# Fitting an antibody to a helical face of a DUF2203 protein

The site on this archaeal DUF2203 domain-containing protein posed a mixed chemical problem. Its helices and a neighbouring strand presented aliphatic and aromatic side chains among glutamates and lysines, so an antibody Fv had to cover nonpolar surface without stranding charges away from water. Every effect on binding described here, like every structure, was computed rather than measured.

Target sequence: MPTYFTIQEANAALPAVIHKYKELQKQKAEVQKLEAQLNSQMGISSSLGDYATIKKQLNSGVTKFYGLIEDLENTGVVLKSLEEGLLDFPSKRFDEDVWLCWKEGETEIKFWHEKDVGFMGRKPLSVSDESLV

Starting Fv: VH: EVQLVESGGGLVQPGGSLRLSCAASGFRTRIYSIHWVRQAPGKGLEWVASISLSAGTTYYADSVKGRFTISADTSKNTAYLQMNSLRAEDTAVYYCARAPLGLPFLRKFDYWGQGTLVTVSS VL: DIQMTQSPSSLSASVGDRVTITCRASQSIDKYLAWYQQKPGKAPKLLIYSASILQSGVPSRFSGSRSGTDFTLTISSLQPEDFATYYCQQSYSYPYTFGEGTKVEIK

Numbering is sequential along each chain and follows no antibody scheme. Residues marked heavy or light belong to the binder.

In the starting model, heavy Leu103 and Phe105 of CDR-H3 lay against the nonpolar surface around target Val31. Heavy Arg28 and Arg30 paired with target Glu70 and Glu73, respectively, while the light chain covered the region around target Glu35 and Asn39. Each candidate was made from, and compared with, the best design so far, called the parent sequence.

## Heavy Ile31→Arg and Ala55→Ser

With heavy Ile31→Arg and Ala55→Ser, predicted affinity rose relative to the start. The isoleucine had rested on target Tyr66. Arginine kept that contact, reached target Ile69 and formed a salt bridge with Glu73, as suits a long aliphatic stem with a charged tip. The serine only grazed target Lys80, where alanine had packed, and heavy Arg30 gained a hydrogen bond to the target Leu79 backbone. Neither substitution was isolated, and both were carried forward.

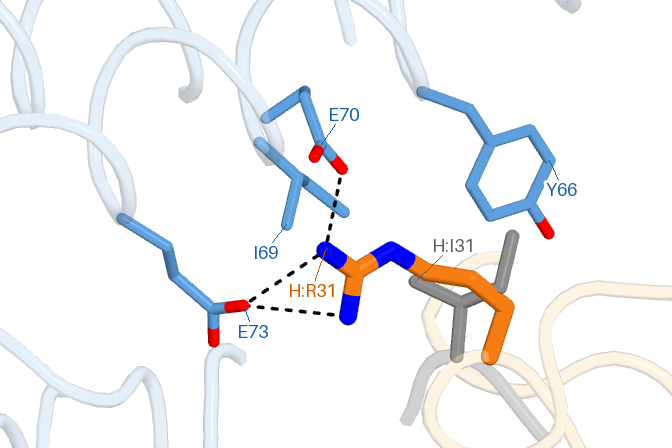
Heavy Ile31→Arg beside target Tyr66, Ile69, Glu70 and Glu73, with the old side chain gray, the new one orange and target residues blue. Dashes in these pictures mark polar contacts in a single prediction; the discussion ignores those that don't recur across predictions.

## Heavy Leu103→Ala and Phe105→Gly

The candidate carrying heavy Leu103→Ala and Phe105→Gly was predicted to bind far more loosely. The leucine had contacted target Lys28, Val31, Val62, Phe65 and Tyr66, and the phenylalanine target Val31, Gln32, Glu35 and Leu58. No reliable pose emerged, probably because the two truncations removed much of the hydrophobic core of the interface.

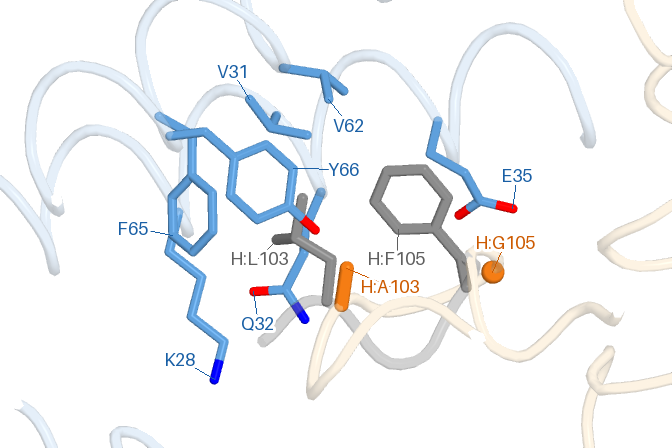
Heavy Leu103→Ala and Phe105→Gly laid onto the parent's pose, near target Val31, Glu35, Val62 and Phe65.

## Light Ser50→Leu and Ile53→Tyr

Once the binder took on light Ser50→Leu and Ile53→Tyr, its modelled engagement was severely impaired. The serine had hydrogen-bonded to target Glu35 and Asn39, and the isoleucine had fitted against target Glu35, Leu38 and Lys55. Losing a hydroxyl while adding bulk may have spoiled that fit, though the complex could not be modelled with confidence.

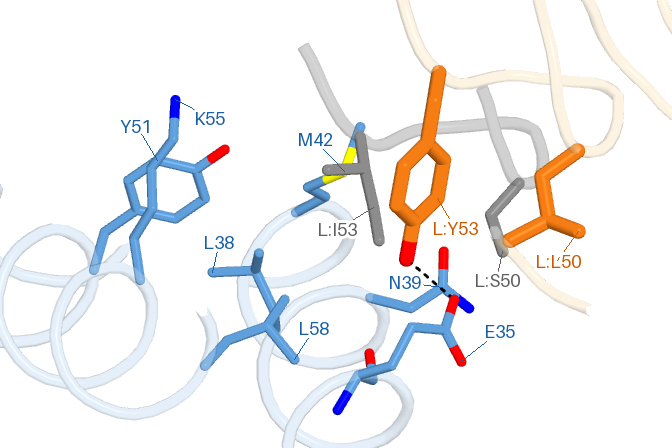
Light Ser50→Leu and Ile53→Tyr with target Glu35, Leu38, Asn39 and Lys55.

## Heavy Leu101→Gly and light Tyr49→Ile

Heavy Leu101→Gly with light Tyr49→Ile sharply decreased computed affinity. Glycine kept the backbone hydrogen bond to target Tyr66, and the light-chain framework substitution lost only glancing contacts with target Lys55 and Leu58. Farther away, heavy Arg30 and Ser54 lost their bonds to the target Leu79 backbone, and heavy Arg31 its bridge to target Glu73. The local contacts explained little, so the original residues may have been supporting the loops.

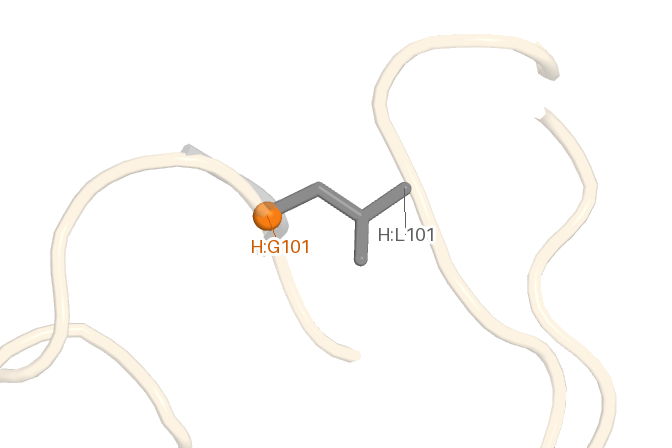
Heavy Leu101→Gly, with no target residue near enough to be drawn.

## Heavy Arg30→Gln, Ser54→Pro and Ser55→Asp

For heavy Arg30→Gln, Ser54→Pro and Ser55→Asp, the prediction was looser binding. Glutamine gave up the salt bridge to target Glu73, and neither it nor proline kept a hydrogen bond to the target Leu79 backbone. Aspartate, like serine, merely brushed target Lys80. A new contact between light Ser52 and target Met42 apparently did not repay these polar losses.

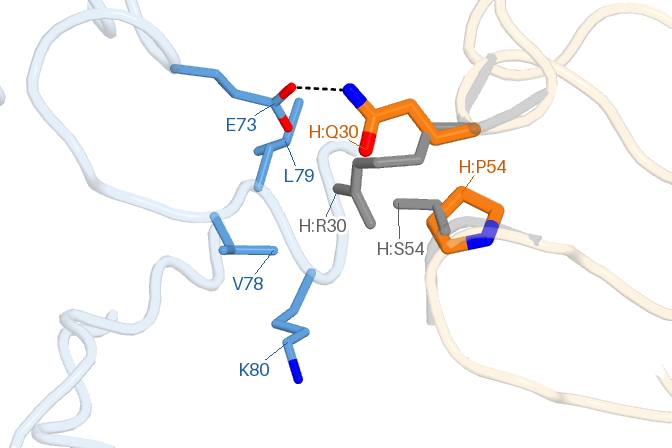
Heavy Arg30→Gln and Ser54→Pro near target Glu73, Val78, Leu79 and Lys80.

## Heavy Leu103→Ile

Given heavy Leu103→Ile, the binder was expected to engage less well. Isoleucine retained target Lys28, Val31 and Phe65 but lost Val62 and Tyr66. Heavy Gly102 gained a backbone hydrogen bond to target Lys28, and light Ile53 reached target Leu58, without making up the difference. Since leucine and isoleucine are isomers, shape was the likely cause, with branching nearer the backbone fitting less well.

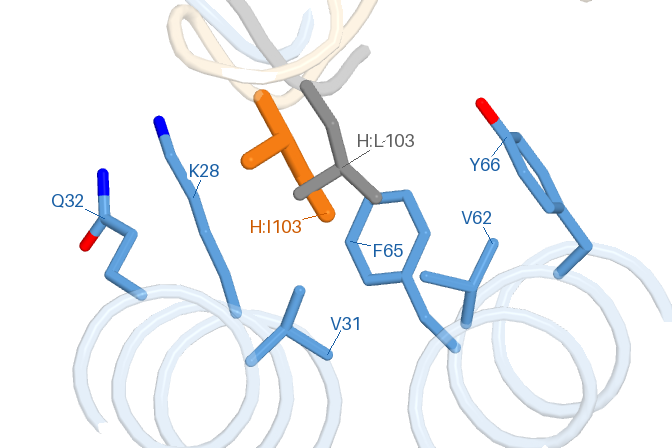
Heavy Leu103→Ile among target Lys28, Val31, Val62, Phe65 and Tyr66.

## Light Ser52→Tyr

With light Ser52→Tyr, predicted affinity roughly matched that of the parent sequence. A hydrogen bond to target Asn39 gave way to ring packing against Asn39 and Met42, while other binder residues lost contacts with target Lys28, Gln32 and Glu35. It looked like an even trade, and serine stayed.

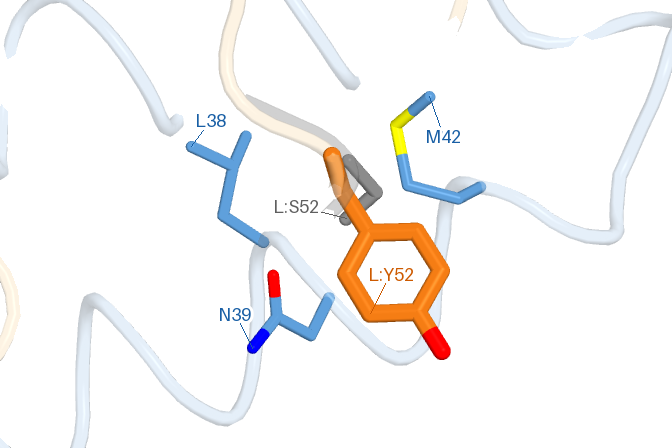
Light Ser52→Tyr beside target Leu38, Asn39 and Met42.

## Heavy Gly102→His, Leu103→Phe and Leu106→Thr

The combination of heavy Gly102→His, Leu103→Phe and Leu106→Thr was computed to bind much more weakly. Histidine packed against target Phe65, Ile69, Leu79 and Leu82, where glycine had made little contact. However, phenylalanine lost the leucine's contacts with target Lys28 and Tyr66, threonine let go of target Val62, and heavy Arg31 left target Ile69. These losses may have outweighed the new packing, but no single substitution could be blamed.

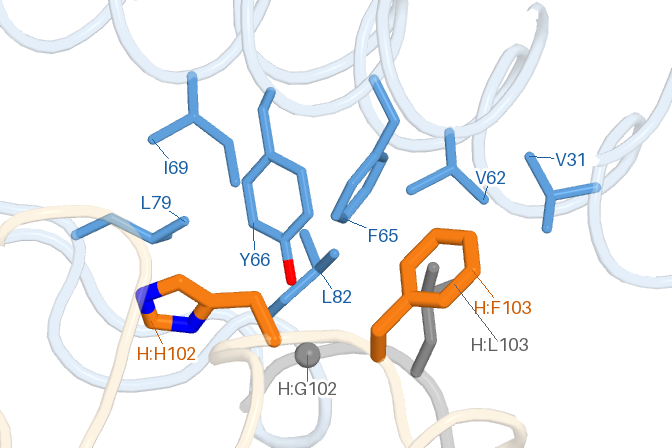
Heavy Gly102→His and Leu103→Phe with target Val31, Phe65, Ile69, Leu79 and Leu82.

## Heavy Gly102→Phe

When the binder took on heavy Gly102→Phe alone, its predicted engagement was enhanced. Glycine had only skimmed target Lys28, Phe65 and Leu82, whereas the ring settled against target Phe65, Ile69, Leu79 and Leu82. Heavy Arg30 lost its bond to target Leu79, and heavy Arg31 its contacts with target Ile69 and Glu73. Burying this nonpolar patch was presumably worth more, and the candidate became the parent sequence.

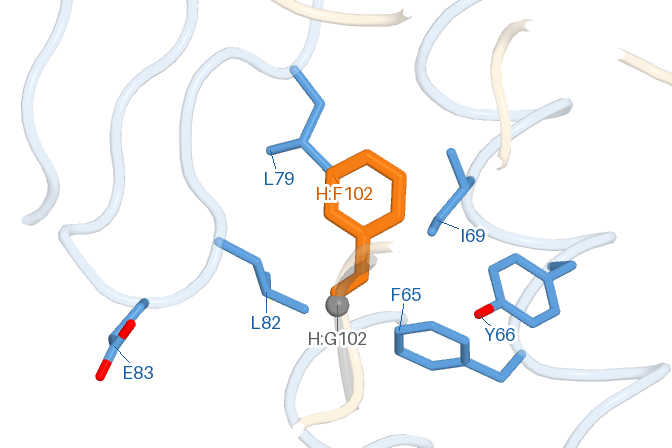
Heavy Gly102→Phe among target Phe65, Ile69, Leu79 and Leu82.

## Heavy Phe102→Leu and Leu103→Gly

With heavy Phe102→Leu and Leu103→Gly, computed affinity fell steeply, and no dependable pose was found. The pair removed both the new ring and the side chain covering target Val31, Val62, Phe65 and Tyr66, probably leaving too little to anchor the loop.

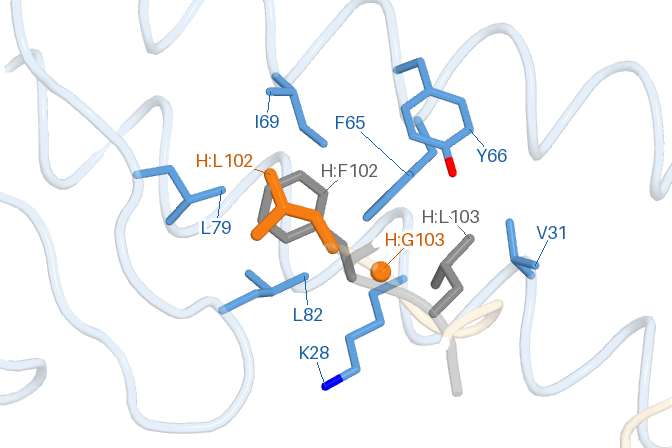
Heavy Phe102→Leu and Leu103→Gly near target Val31, Phe65, Tyr66, Ile69 and Leu82.

## Heavy Ser54→Asn

The heavy Ser54→Asn candidate was predicted to bind about as tightly as the parent sequence. Asparagine lost the serine's hydrogen bond to the target Leu79 backbone and only grazed that residue and Glu73. Meanwhile, heavy Arg31 switched its salt bridge from target Glu70 to Glu73. This candidate was set aside.

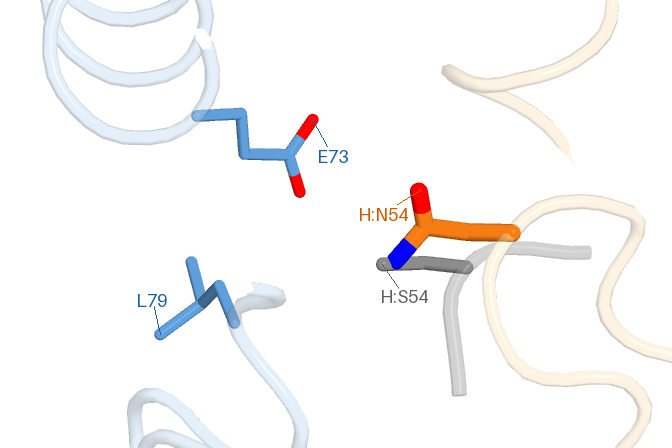
Heavy Ser54→Asn beside target Glu73 and Leu79.

## Heavy Ser54→Ala, Phe102→Leu and Arg107→Trp

On taking heavy Ser54→Ala, Phe102→Leu and Arg107→Trp, the binder was expected to engage far less well. The original residues had supplied, respectively, a hydrogen bond to target Leu79, aromatic packing around target Phe65 and a salt bridge to target Glu83. Without a trustworthy pose, the costs could not be separated.

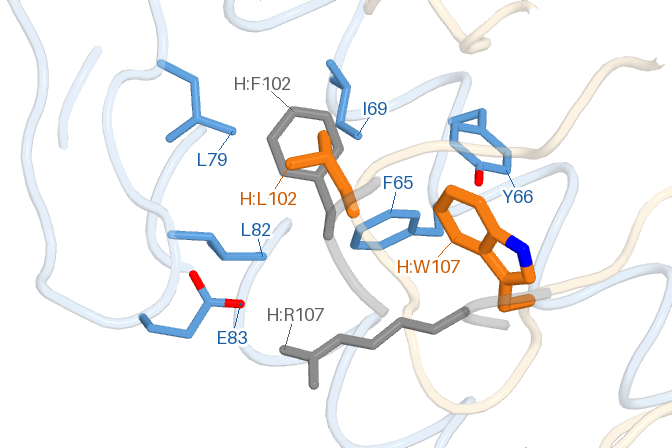
Heavy Phe102→Leu and Arg107→Trp with target Phe65, Ile69, Leu82 and Glu83.

## Heavy Arg31→Phe and Ser55→Ala

Heavy Arg31→Phe with Ser55→Ala left modelled affinity about level. Phenylalanine stayed on target Tyr66 and exchanged a salt bridge with Glu70 for packing against Ile69, while alanine eased away from target Lys80. This edge seemed to accept either a charged or an aromatic partner, and the parent sequence was retained.

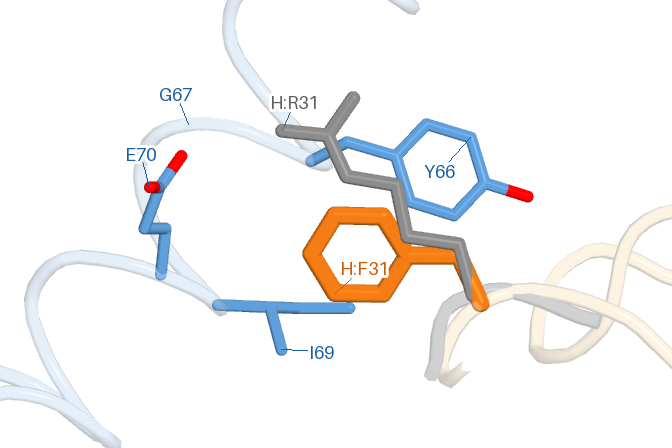
Heavy Arg31→Phe near target Tyr66, Gly67, Ile69 and Glu70.

## Heavy Ser55→Arg, light Ser50→Gly and light Leu54→Val

As for heavy Ser55→Arg with light Ser50→Gly and Leu54→Val, predicted binding was weaker. Arginine added a hydrogen bond to the target Lys80 backbone, and valine preserved the main-chain bonds to target Tyr51 and Lys55. Glycine, however, lost the serine's hydrogen bonds to target Glu35 and Asn39, a plausible cost that was not tested alone.

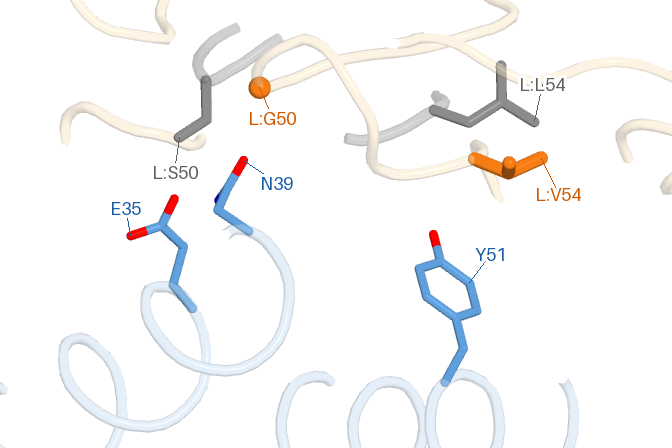
Light Ser50→Gly and Leu54→Val with target Glu35, Asn39 and Tyr51.

## Heavy Ser54→Asn, Ala99→Val and Lys108→Ser

Once the binder acquired heavy Ser54→Asn, Ala99→Val and Lys108→Ser, its computed engagement improved. Asparagine now bonded to the backbone of both target Leu79 and Lys80, where serine had reached only Leu79. Heavy Arg31 regained target Ile69 and Glu73, and heavy Phe105 regained target Gln32, although heavy Leu106 left target Val62.

Heavy positions 99 and 108 made no stable target contact before or after. Because asparagine alone had been neutral, one or both may have helped indirectly by adjusting the loops. All three substitutions were kept.

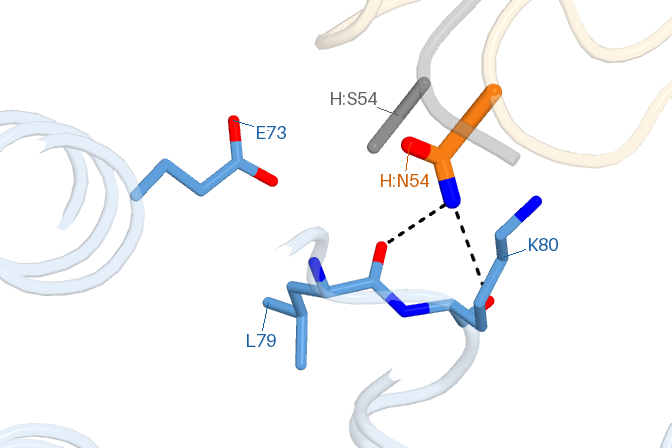
Heavy Ser54→Asn beside target Glu73, Leu79 and Lys80.

## Heavy Phe102→Ile

With heavy Phe102→Ile, predicted affinity dropped far below that of the parent sequence. Isoleucine held target Phe65 and Leu82 but missed Ile69 and Leu79. Heavy Asn54 also lost its bond to target Leu79, and heavy Leu103 its packing against target Val62 and Tyr66. The shorter, branched side chain apparently could not span the patch, so phenylalanine stayed.

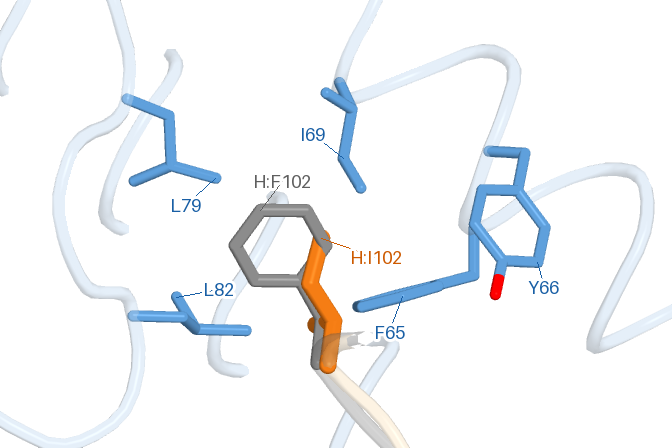
Heavy Phe102→Ile among target Phe65, Tyr66, Ile69, Leu79 and Leu82.

## The resulting design and the target's preferences

The best design carried heavy Ile31→Arg, Ser54→Asn, Ala55→Ser, Ala99→Val, Gly102→Phe and Lys108→Ser, with the light chain unchanged. It was predicted to bind far better than the start, through a confidently modelled interface.

Final Fv: VH: EVQLVESGGGLVQPGGSLRLSCAASGFRTRRYSIHWVRQAPGKGLEWVASISLNSGTTYYADSVKGRFTISADTSKNTAYLQMNSLRAEDTAVYYCARVPLFLPFLRSFDYWGQGTLVTVSS VL: DIQMTQSPSSLSASVGDRVTITCRASQSIDKYLAWYQQKPGKAPKLLIYSASILQSGVPSRFSGSRSGTDFTLTISSLQPEDFATYYCQQSYSYPYTFGEGTKVEIK

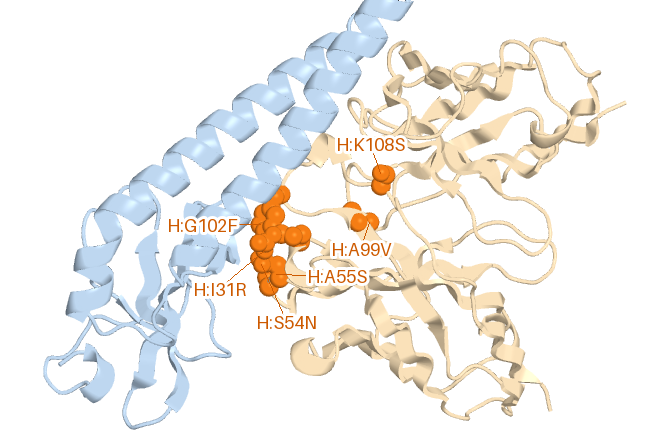
The whole final complex, with the target pale blue, the binder pale orange and side chains that differ from the start as orange spheres.

The predictions favored a closely fitted hydrophobic centre in CDR-H3: phenylalanine at heavy 102 spanning target Phe65, Ile69, Leu79 and Leu82, leucine at heavy 103, and heavy Phe105 alongside. Around it, the favored design placed heavy Arg28, Arg30 and Arg31 against target Glu70 and Glu73, and a hydrogen-bonding side chain at heavy 54 against the target strand. Small, polar light Ser50 met target Glu35 and Asn39, with aliphatic light Ile53 beside it. Heavy 31 and light 52 tolerated aromatic rings.

The clearest thing to avoid was β-branched isoleucine at heavy 102 or 103. On evidence from combined substitutions only, the predictions also disfavored truncating the hydrophobic residues of CDR-H3, replacing light Ser50 with leucine or glycine, and stripping the polar contacts of heavy 30 and 54 together.